The target was barstar, the bacterial inhibitor of the ribonuclease barnase. The site in question combined a largely acidic helical surface with neighbouring loops that carried prolines and aromatic side chains.

The target sequence was: MVTQRAFEYVESQNSIFNEDHFILKVPAGIGSKTELLAVLASAGHFPEYFGGNWDALEDCLRDLSWISQKEVVILHNDLPLQGTPADCRIYLEVLQTVLADWAEIARPNAAEPPSEWAYVDHDLRIVFPLEAEKTVAKLRGT

The starting design was an 82-residue minibinder: MRRLTKEEREKRRRLSKTLRELRRALSGLGRVAARFDEEDATMEILFVTPKGNTFTFTLEADSAPAQFDKYVEEVRRKVEAE

Predicted starting complex, target first:
Amino acid sequence: MVTQRAFEYVESQNSIFNEDHFILKVPAGIGSKTELLAVLASAGHFPEYFGGNWDALEDCLRDLSWISQKEVVILHNDLPLQGTPADCRIYLEVLQTVLADWAEIARPNAAEPPSEWAYVDHDLRIVFPLEAEKTVAKLRGT
Amino acid sequence: MRRLTKEEREKRRRLSKTLRELRRALSGLGRVAARFDEEDATMEILFVTPKGNTFTFTLEADSAPAQFDKYVEEVRRKVEAE
């Protein structure tokens, strides 16, 4: 049985910080698809091949091979794209698809690779502020 | 480290995509790790079994799809033999 992860909702004033985590911070107030993709690429250190579209975002978020930390957290300060609900729905669909994909791969029973091998399987977390929960549920349900 | 050409970037993207597909196909059988060889545009793959045995193979960007099924089948067979 594959355990699926859900989006997480937290109070905005106290984020959990851990030096073993890679935190991709998404600032509040992003109103356009172009701006969101640029912020994600910058904050996530996306490679040169990033094409700046939803499919390219999905490819990069399924890869993450350039990030050394096991846990990767996409931490949102608000729900982006609230003024463009169609784009917001697509963004949430991409995030859910990617989250499910990583959950399917997680929990290998093998020993960790030797340290000279730079790639690790990641645990991806998608975090929103608590106040976004109802809006996210509505957008995903419609 | 030198700047990659357009062709080298495309090869790296194909190798990264194949790595993701391998991790998905081998999920639950063990750990998959990789490293790029930037000079040759190849990816070395390490698979670690639950018992700690390791297998290595090399993906080349131009032949990675043809190599995929062979490597998945070989890994499955070796893990089952353990």

The binder's first helix lay along target E48, Y49, R62, D63 and the stretch from D101 to I105, while its strands faced the target loop from A110 to D121. All structures and changes in binding described here were computed, and none was measured. Each design was a mutation of the current lead, meaning the best binder up to that point.

The first design carried K17R, in the first helix, where the lysine had no lasting contact with the target. Given this mutation, predicted binding stayed about level. The arginine found no stable partner either, so trading one positive side chain for another apparently mattered little. The starting design remained the current lead.

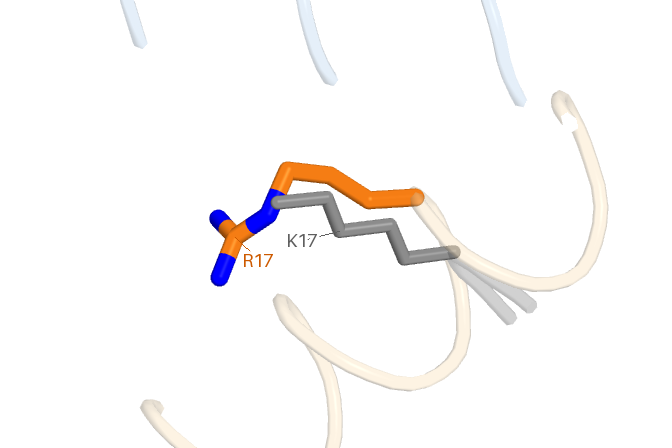
Binder mutation K17R, with the old side chain in gray and the new in orange; target residues, blue in the close-ups, were too distant to be drawn here. In every panel, a dashed line is a polar contact in that particular model; some don't hold up in repeat predictions, and the text doesn't count them.

V32I lengthened a side chain in the first strand, where the valine only grazed target D121. The mutation was predicted to benefit binding, and this design became the current lead. I32 packed against target V120, formed a main-chain hydrogen bond with its backbone, and made a backbone hydrogen bond to target D121. Nearby, binder A33 and V48 traded contacts with target P113 and A111 for Y119, and binder A34 reached target V120. The extra carbon probably helped seat the strand against the target loop, allowing the backbones to pair.

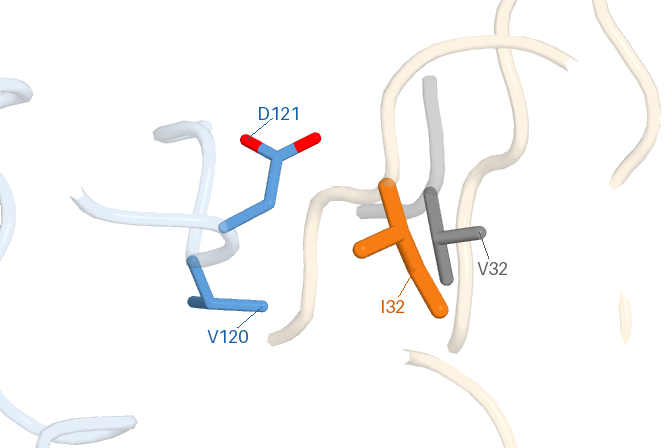
Binder mutation V32I beside target V120 and D121.

G28Y placed an aromatic ring in a binder loop, where glycine had brushed target A106 and P108. Modelled binding was lower than for the current lead, so the glycine stayed. The tyrosine made the same marginal contacts, and although some interactions appeared elsewhere, binder I32 lost its hydrogen bond to target D121. Glycine permits backbone angles that other residues resist, and the loop may have given up that freedom for little return.

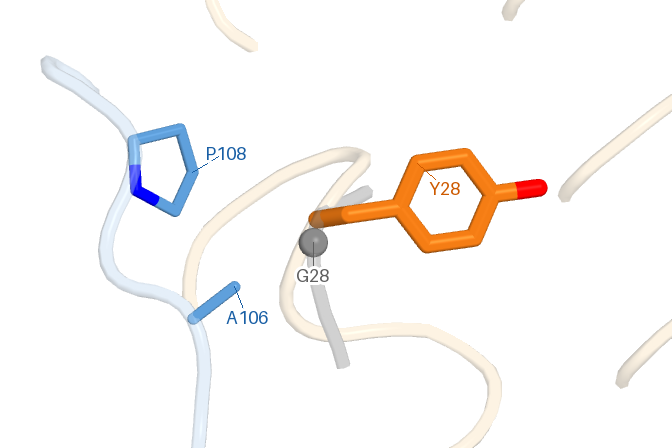
Binder mutation G28Y with target A106 and P108.

A34Y enlarged a first-strand alanine that rested against target V120. With tyrosine swapped in, the design was expected to be a far weaker binder and was set aside. No bound arrangement could be modelled reliably, leaving no new contacts to read. A plausible inference was that the ring was too large for a place where the strand ran close to the target.

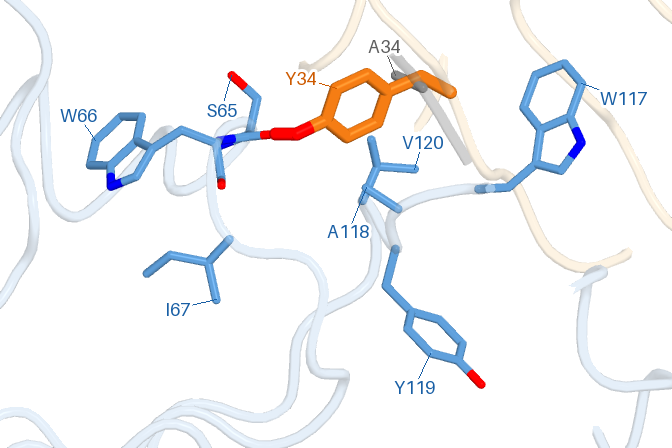
Binder mutation A34Y among target S65, W66, I67 and W117 to V120.

R31F replaced a first-strand arginine that formed a salt bridge with target D121 and lay against target R107, A110 and Y119, though close to the like charge of target K70. Predicted binding dropped, and the arginine was kept. The phenylalanine packed against target P113 and Y119, but the salt bridge was gone, and binder R23 and I32 also lost touch with D121. Nonpolar packing seemed an incomplete substitute for the interactions around that aspartate.

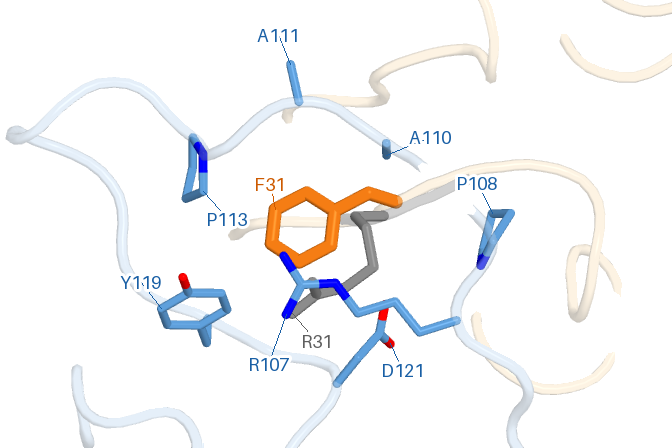
Binder mutation R31F with target R107, A110, P113, Y119 and D121.

I45A trimmed a second-strand residue that had only a glancing contact with target W117. The mutation was predicted to be detrimental and was not retained. The alanine was just as peripheral, yet binder I32, A33 and A34 lost their respective contacts with target D121, Y119 and V120, while some of the starting design's packing returned. The isoleucine may have supported the binder's own fold and so positioned the first strand indirectly.

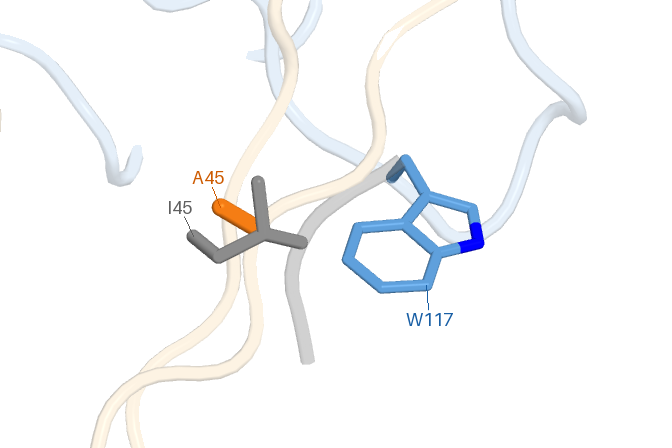
Binder mutation I45A near target W117.

S27I altered a loop serine that hydrogen-bonded to the backbone of target A106. Computed binding was far lower than for the current lead, which stood. The variant had no dependable placement on the target. Isoleucine lacks a hydroxyl and branches close to the main chain, so it probably both removed the hydrogen bond and crowded the loop.

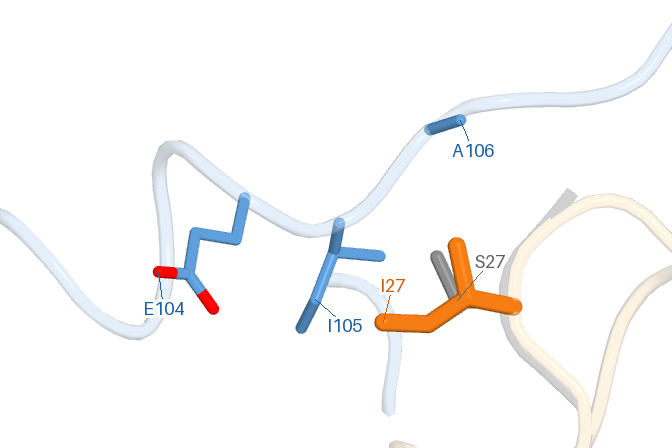
Binder mutation S27I beside target E104, I105 and A106.

A34P returned to the first-strand alanine that touched target V120. With proline there, the design came out as a stronger predicted binder and became the current lead, carrying V32I and A34P. P34 packed against both A118 and V120 of the target. Further away, binder R12 gained a salt bridge with target D63 and a hydrogen bond to S65, and binder S16 met target Y49, although binder R23 and R31 lost some packing. Proline's compact ring probably added nonpolar surface and stiffened the backbone without the bulk of tyrosine.

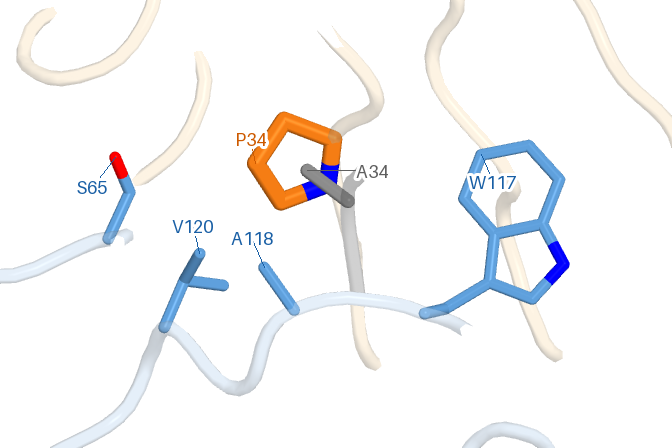
Binder mutation A34P with target S65, W117, A118 and V120.

R12M removed the charge from the first-helix arginine that now leaned on target Y49 and bonded to target D63 and S65. Predicted binding fell steeply, and the mutation was discarded. No trustworthy complex emerged. Methionine can mimic the nonpolar stem of arginine but not its charged, hydrogen-donating tip, which suggested that the tip was the important part.

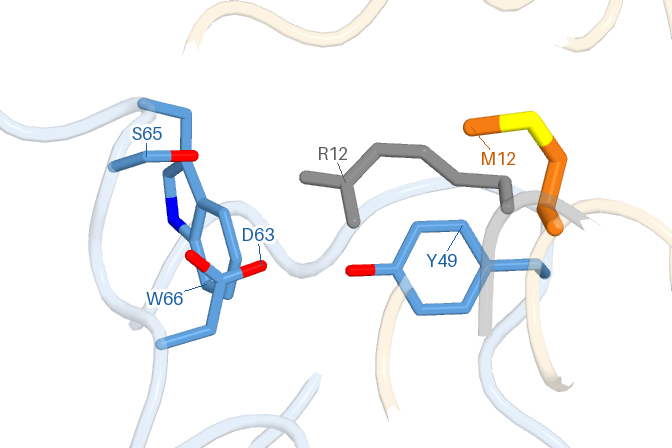
Binder mutation R12M with target Y49, D63, S65 and W66.

R12E reversed the charge of the same arginine, opposite target D63 and S65. This was predicted to be highly detrimental, and R12 stayed. Again the binder could not be placed with confidence. Glutamate would likely repel the aspartate, but since neutral methionine had also fared badly, loss of the arginine's polar bonds was the simpler explanation for both.

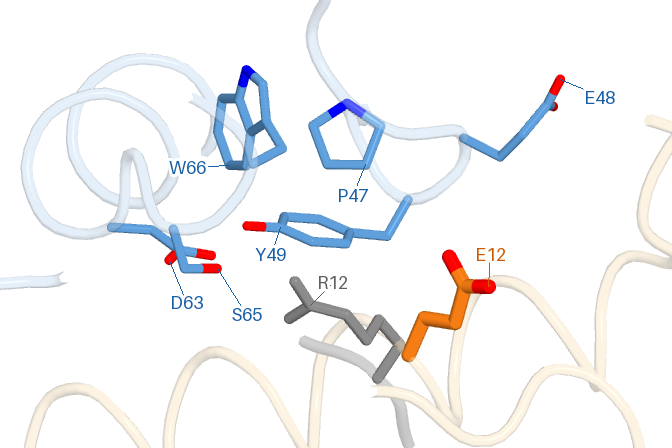
Binder mutation R12E among target E48, Y49, D63 and S65.

R3N changed a loop residue near the binder's N-terminus, where arginine only skimmed target E48. Modelled binding was far below that of the current lead, so the mutation was dropped. The asparagine packed against E48, while binder S16 lost its packing on target D63 and binder R31 its hydrogen bond to target Y119. These modest changes did not explain so large a fall, though a loss of longer-range attraction to the acidic surface may have contributed.

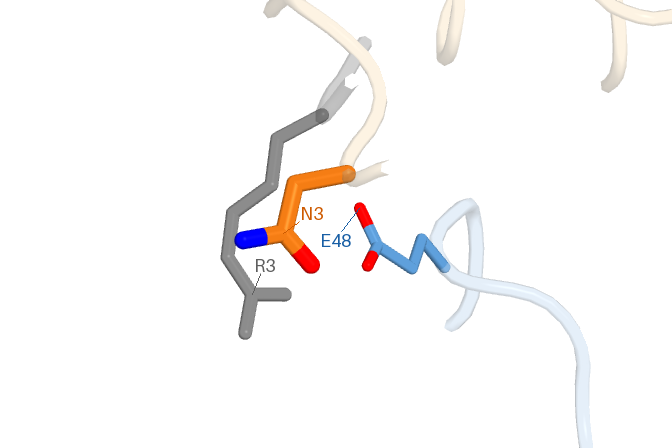
Binder mutation R3N near target E48.

A33F put a ring on the first-strand alanine that nestled against target P113 and W117. The swap gave a far weaker predicted binder and was not carried forward. There was no reliable bound structure to inspect. Aromatic rings often stack well on proline and tryptophan, but they need room to do so, and here a methyl group may already have filled the space.

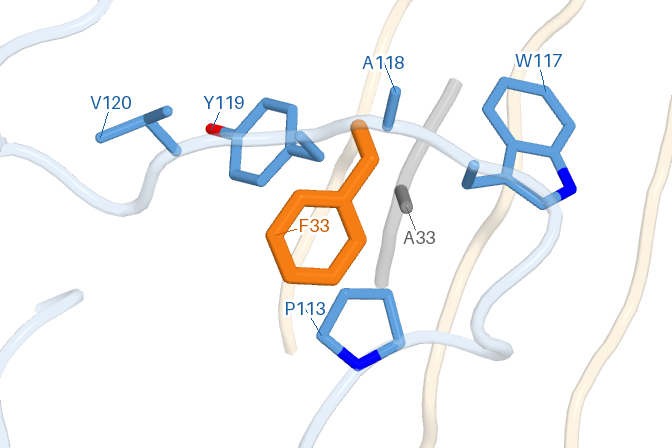
Binder mutation A33F with target P113 and W117 to V120.

R31A cut back the first-strand arginine, which in the current lead formed salt bridges with target E112 and D121 and hydrogen bonds to target Y119 and the A110 backbone. Computed binding dropped sharply, and the arginine was retained. The variant settled into no convincing position. Phenylalanine had cost less, albeit in an earlier lead, perhaps because it still offered packing, whereas alanine gave up both reach and charge.

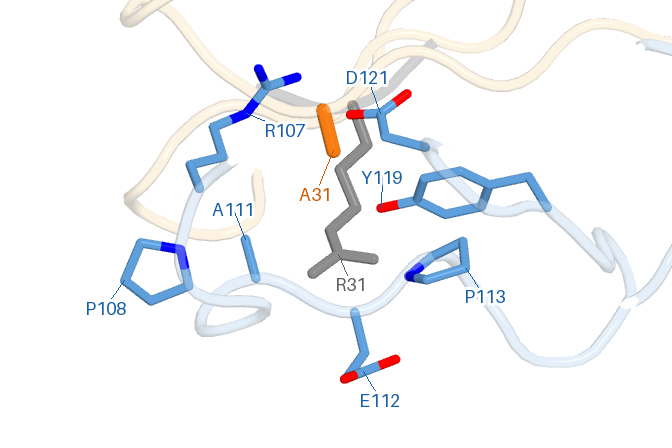
Binder mutation R31A among target P108, E112, Y119 and D121.

V48S introduced a hydroxyl in the second strand, where valine lay against target A111. The mutation was predicted to harm binding and was rejected. The serine held no consistent contact, and the binder as a whole sat differently on the target. Valine is nonpolar and favors strands, so it may have steadied both the sheet and its approach to the target loop.

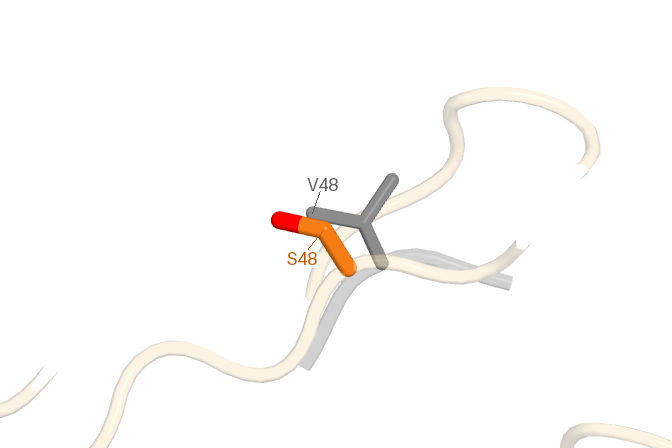
Binder mutation V48S, with the old binder overlaid on the new pose and no target residue near enough to be drawn.

E44K reversed a charge in the second strand, where glutamate packed against target W117. Expected binding was far lower than for the current lead, which was unchanged. The lysine still touched W117, and binder P34 gained a contact with target S65, but binder R23 and R31 lost hydrogen bonds to target V120 and Y119. The local contacts did not account for the result. One possibility was that glutamate helped organize nearby positive side chains on the binder itself.

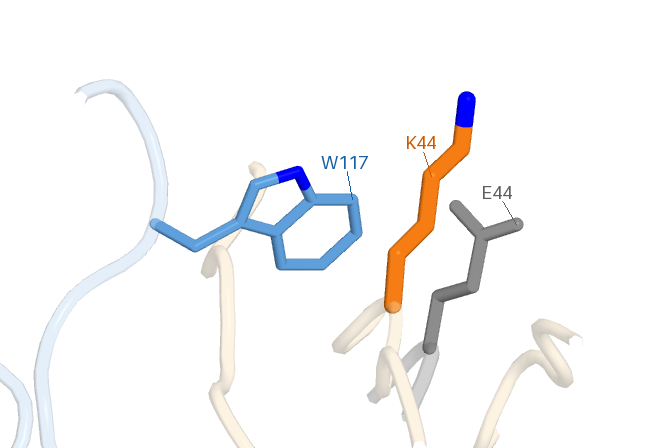
Binder mutation E44K beside target W117.

R13N shortened a first-helix arginine that lay on target Y49 and hydrogen-bonded to its backbone. With asparagine in place, the design was predicted to bind far more weakly and was abandoned. Its position on the target was uncertain. Asparagine is short, uncharged and a poor helix former, so it probably could not span the gap as arginine had.

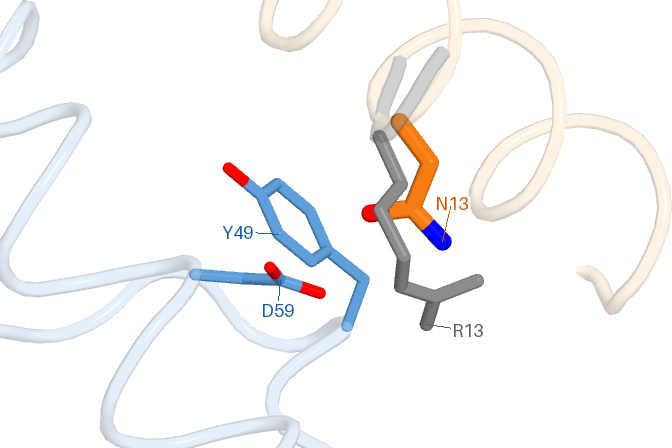
Binder mutation R13N with target Y49 and D59.

R20F exchanged a first-helix arginine that packed against target R62, with their positive charges close together. Predicted binding rose greatly, and the design became the current lead, adding R20F to V32I and A34P. F20 kept the contact with R62 and extended it to target D101 and I105. Binder R13 and K17 now engaged target D59, although binder R23 and R31 gave up hydrogen bonds to target D63 and Y119. The ring likely relieved the repulsion while covering nonpolar surface, and this one mutation could not separate those effects.

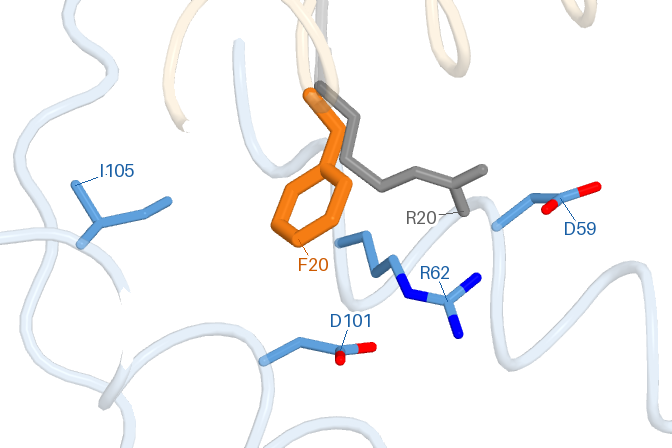
Binder mutation R20F with target D59, R62, D101 and I105.

R13P put proline in the first helix, where arginine now touched target Y49 and A56 and formed a salt bridge with target D59. The mutation was predicted to be strongly detrimental and was not kept. Proline reached only Y49, and a new salt bridge between binder R9 and target E48 evidently did not compensate. As with asparagine, the long positive side chain was missing, and proline, which lacks a backbone NH, may also have disturbed the helix.

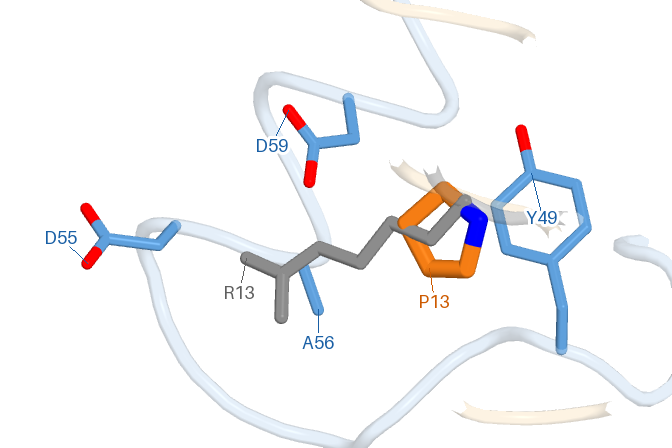
Binder mutation R13P among target Y49, D55, A56 and D59.

A33L placed a branched aliphatic side chain on the first strand, where alanine met target P113 and W117. Modelled binding was lower than for the current lead, and the alanine stayed. Leucine touched the same residues, but amid several shifts in nearby contacts, binder P34 lost its main-chain hydrogen bond with target A118. Together with the larger loss for phenylalanine, this suggested that bulk here pushed the strand away from the target loop.

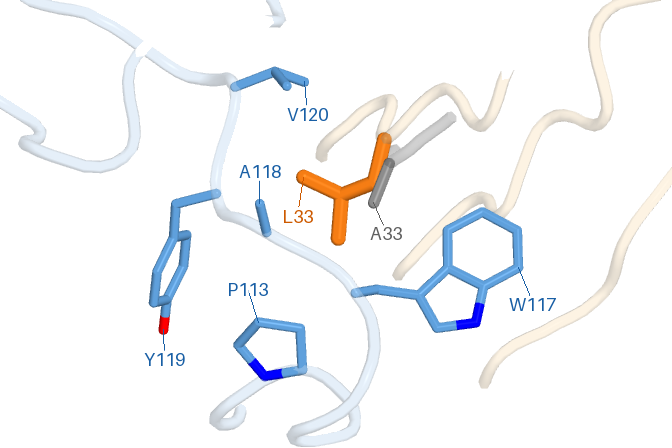
Binder mutation A33L with target P113 and W117 to V120.

The best design overall carried V32I, A34P and R20F. It was predicted to bind far better than the starting design, and its interface was modelled with confidence.

Its sequence was: MRRLTKEEREKRRRLSKTLFELRRALSGLGRIAPRFDEEDATMEILFVTPKGNTFTFTLEADSAPAQFDKYVEEVRRKVEAE

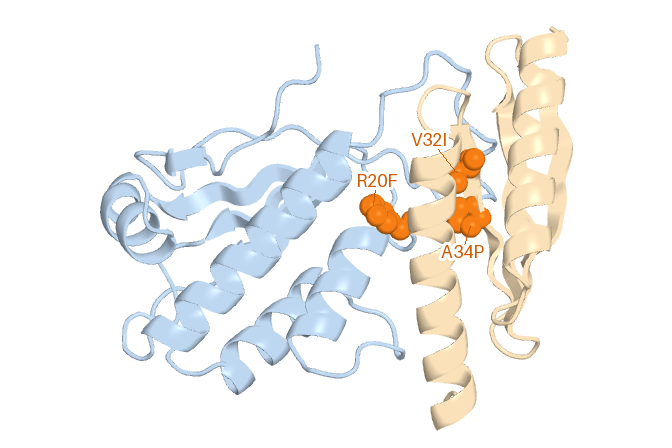
The whole final complex, with the target in pale blue, the binder in pale orange and the side chains changed by R20F, V32I and A34P as orange spheres.

Along the binder's first helix, the predictions favored long, positive side chains opposite the target's acids: R12 at target D63, R13 and K17 at target D59, and R24, which was never varied, at target E104. They also favored arginine at binder position 3, near target E48. Position 20 was the exception, since it faced target R62 and I105 and did better with a neutral aromatic ring. Even on an acidic surface, charge had to suit the immediate neighbours. In the following loop, the preferred residues were small, with S27 bonding to the backbone of target A106 and glycine at 28.

Across the binder's strands, the predictions favored a close fit to the target loop: arginine at 31 for target D121, isoleucine at 32, a small alanine at 33 against target P113 and W117, and a compact proline at 34 against target A118 and V120. Binder E44, I45 and V48 were worth keeping, possibly as support for that arrangement. The changes they disfavored were replacing the arginines at 3, 12, 13 or 31, placing bulky side chains at 27, 28, 33 or 34, reversing the charge at 44, and shrinking the nonpolar residues at 45 and 48.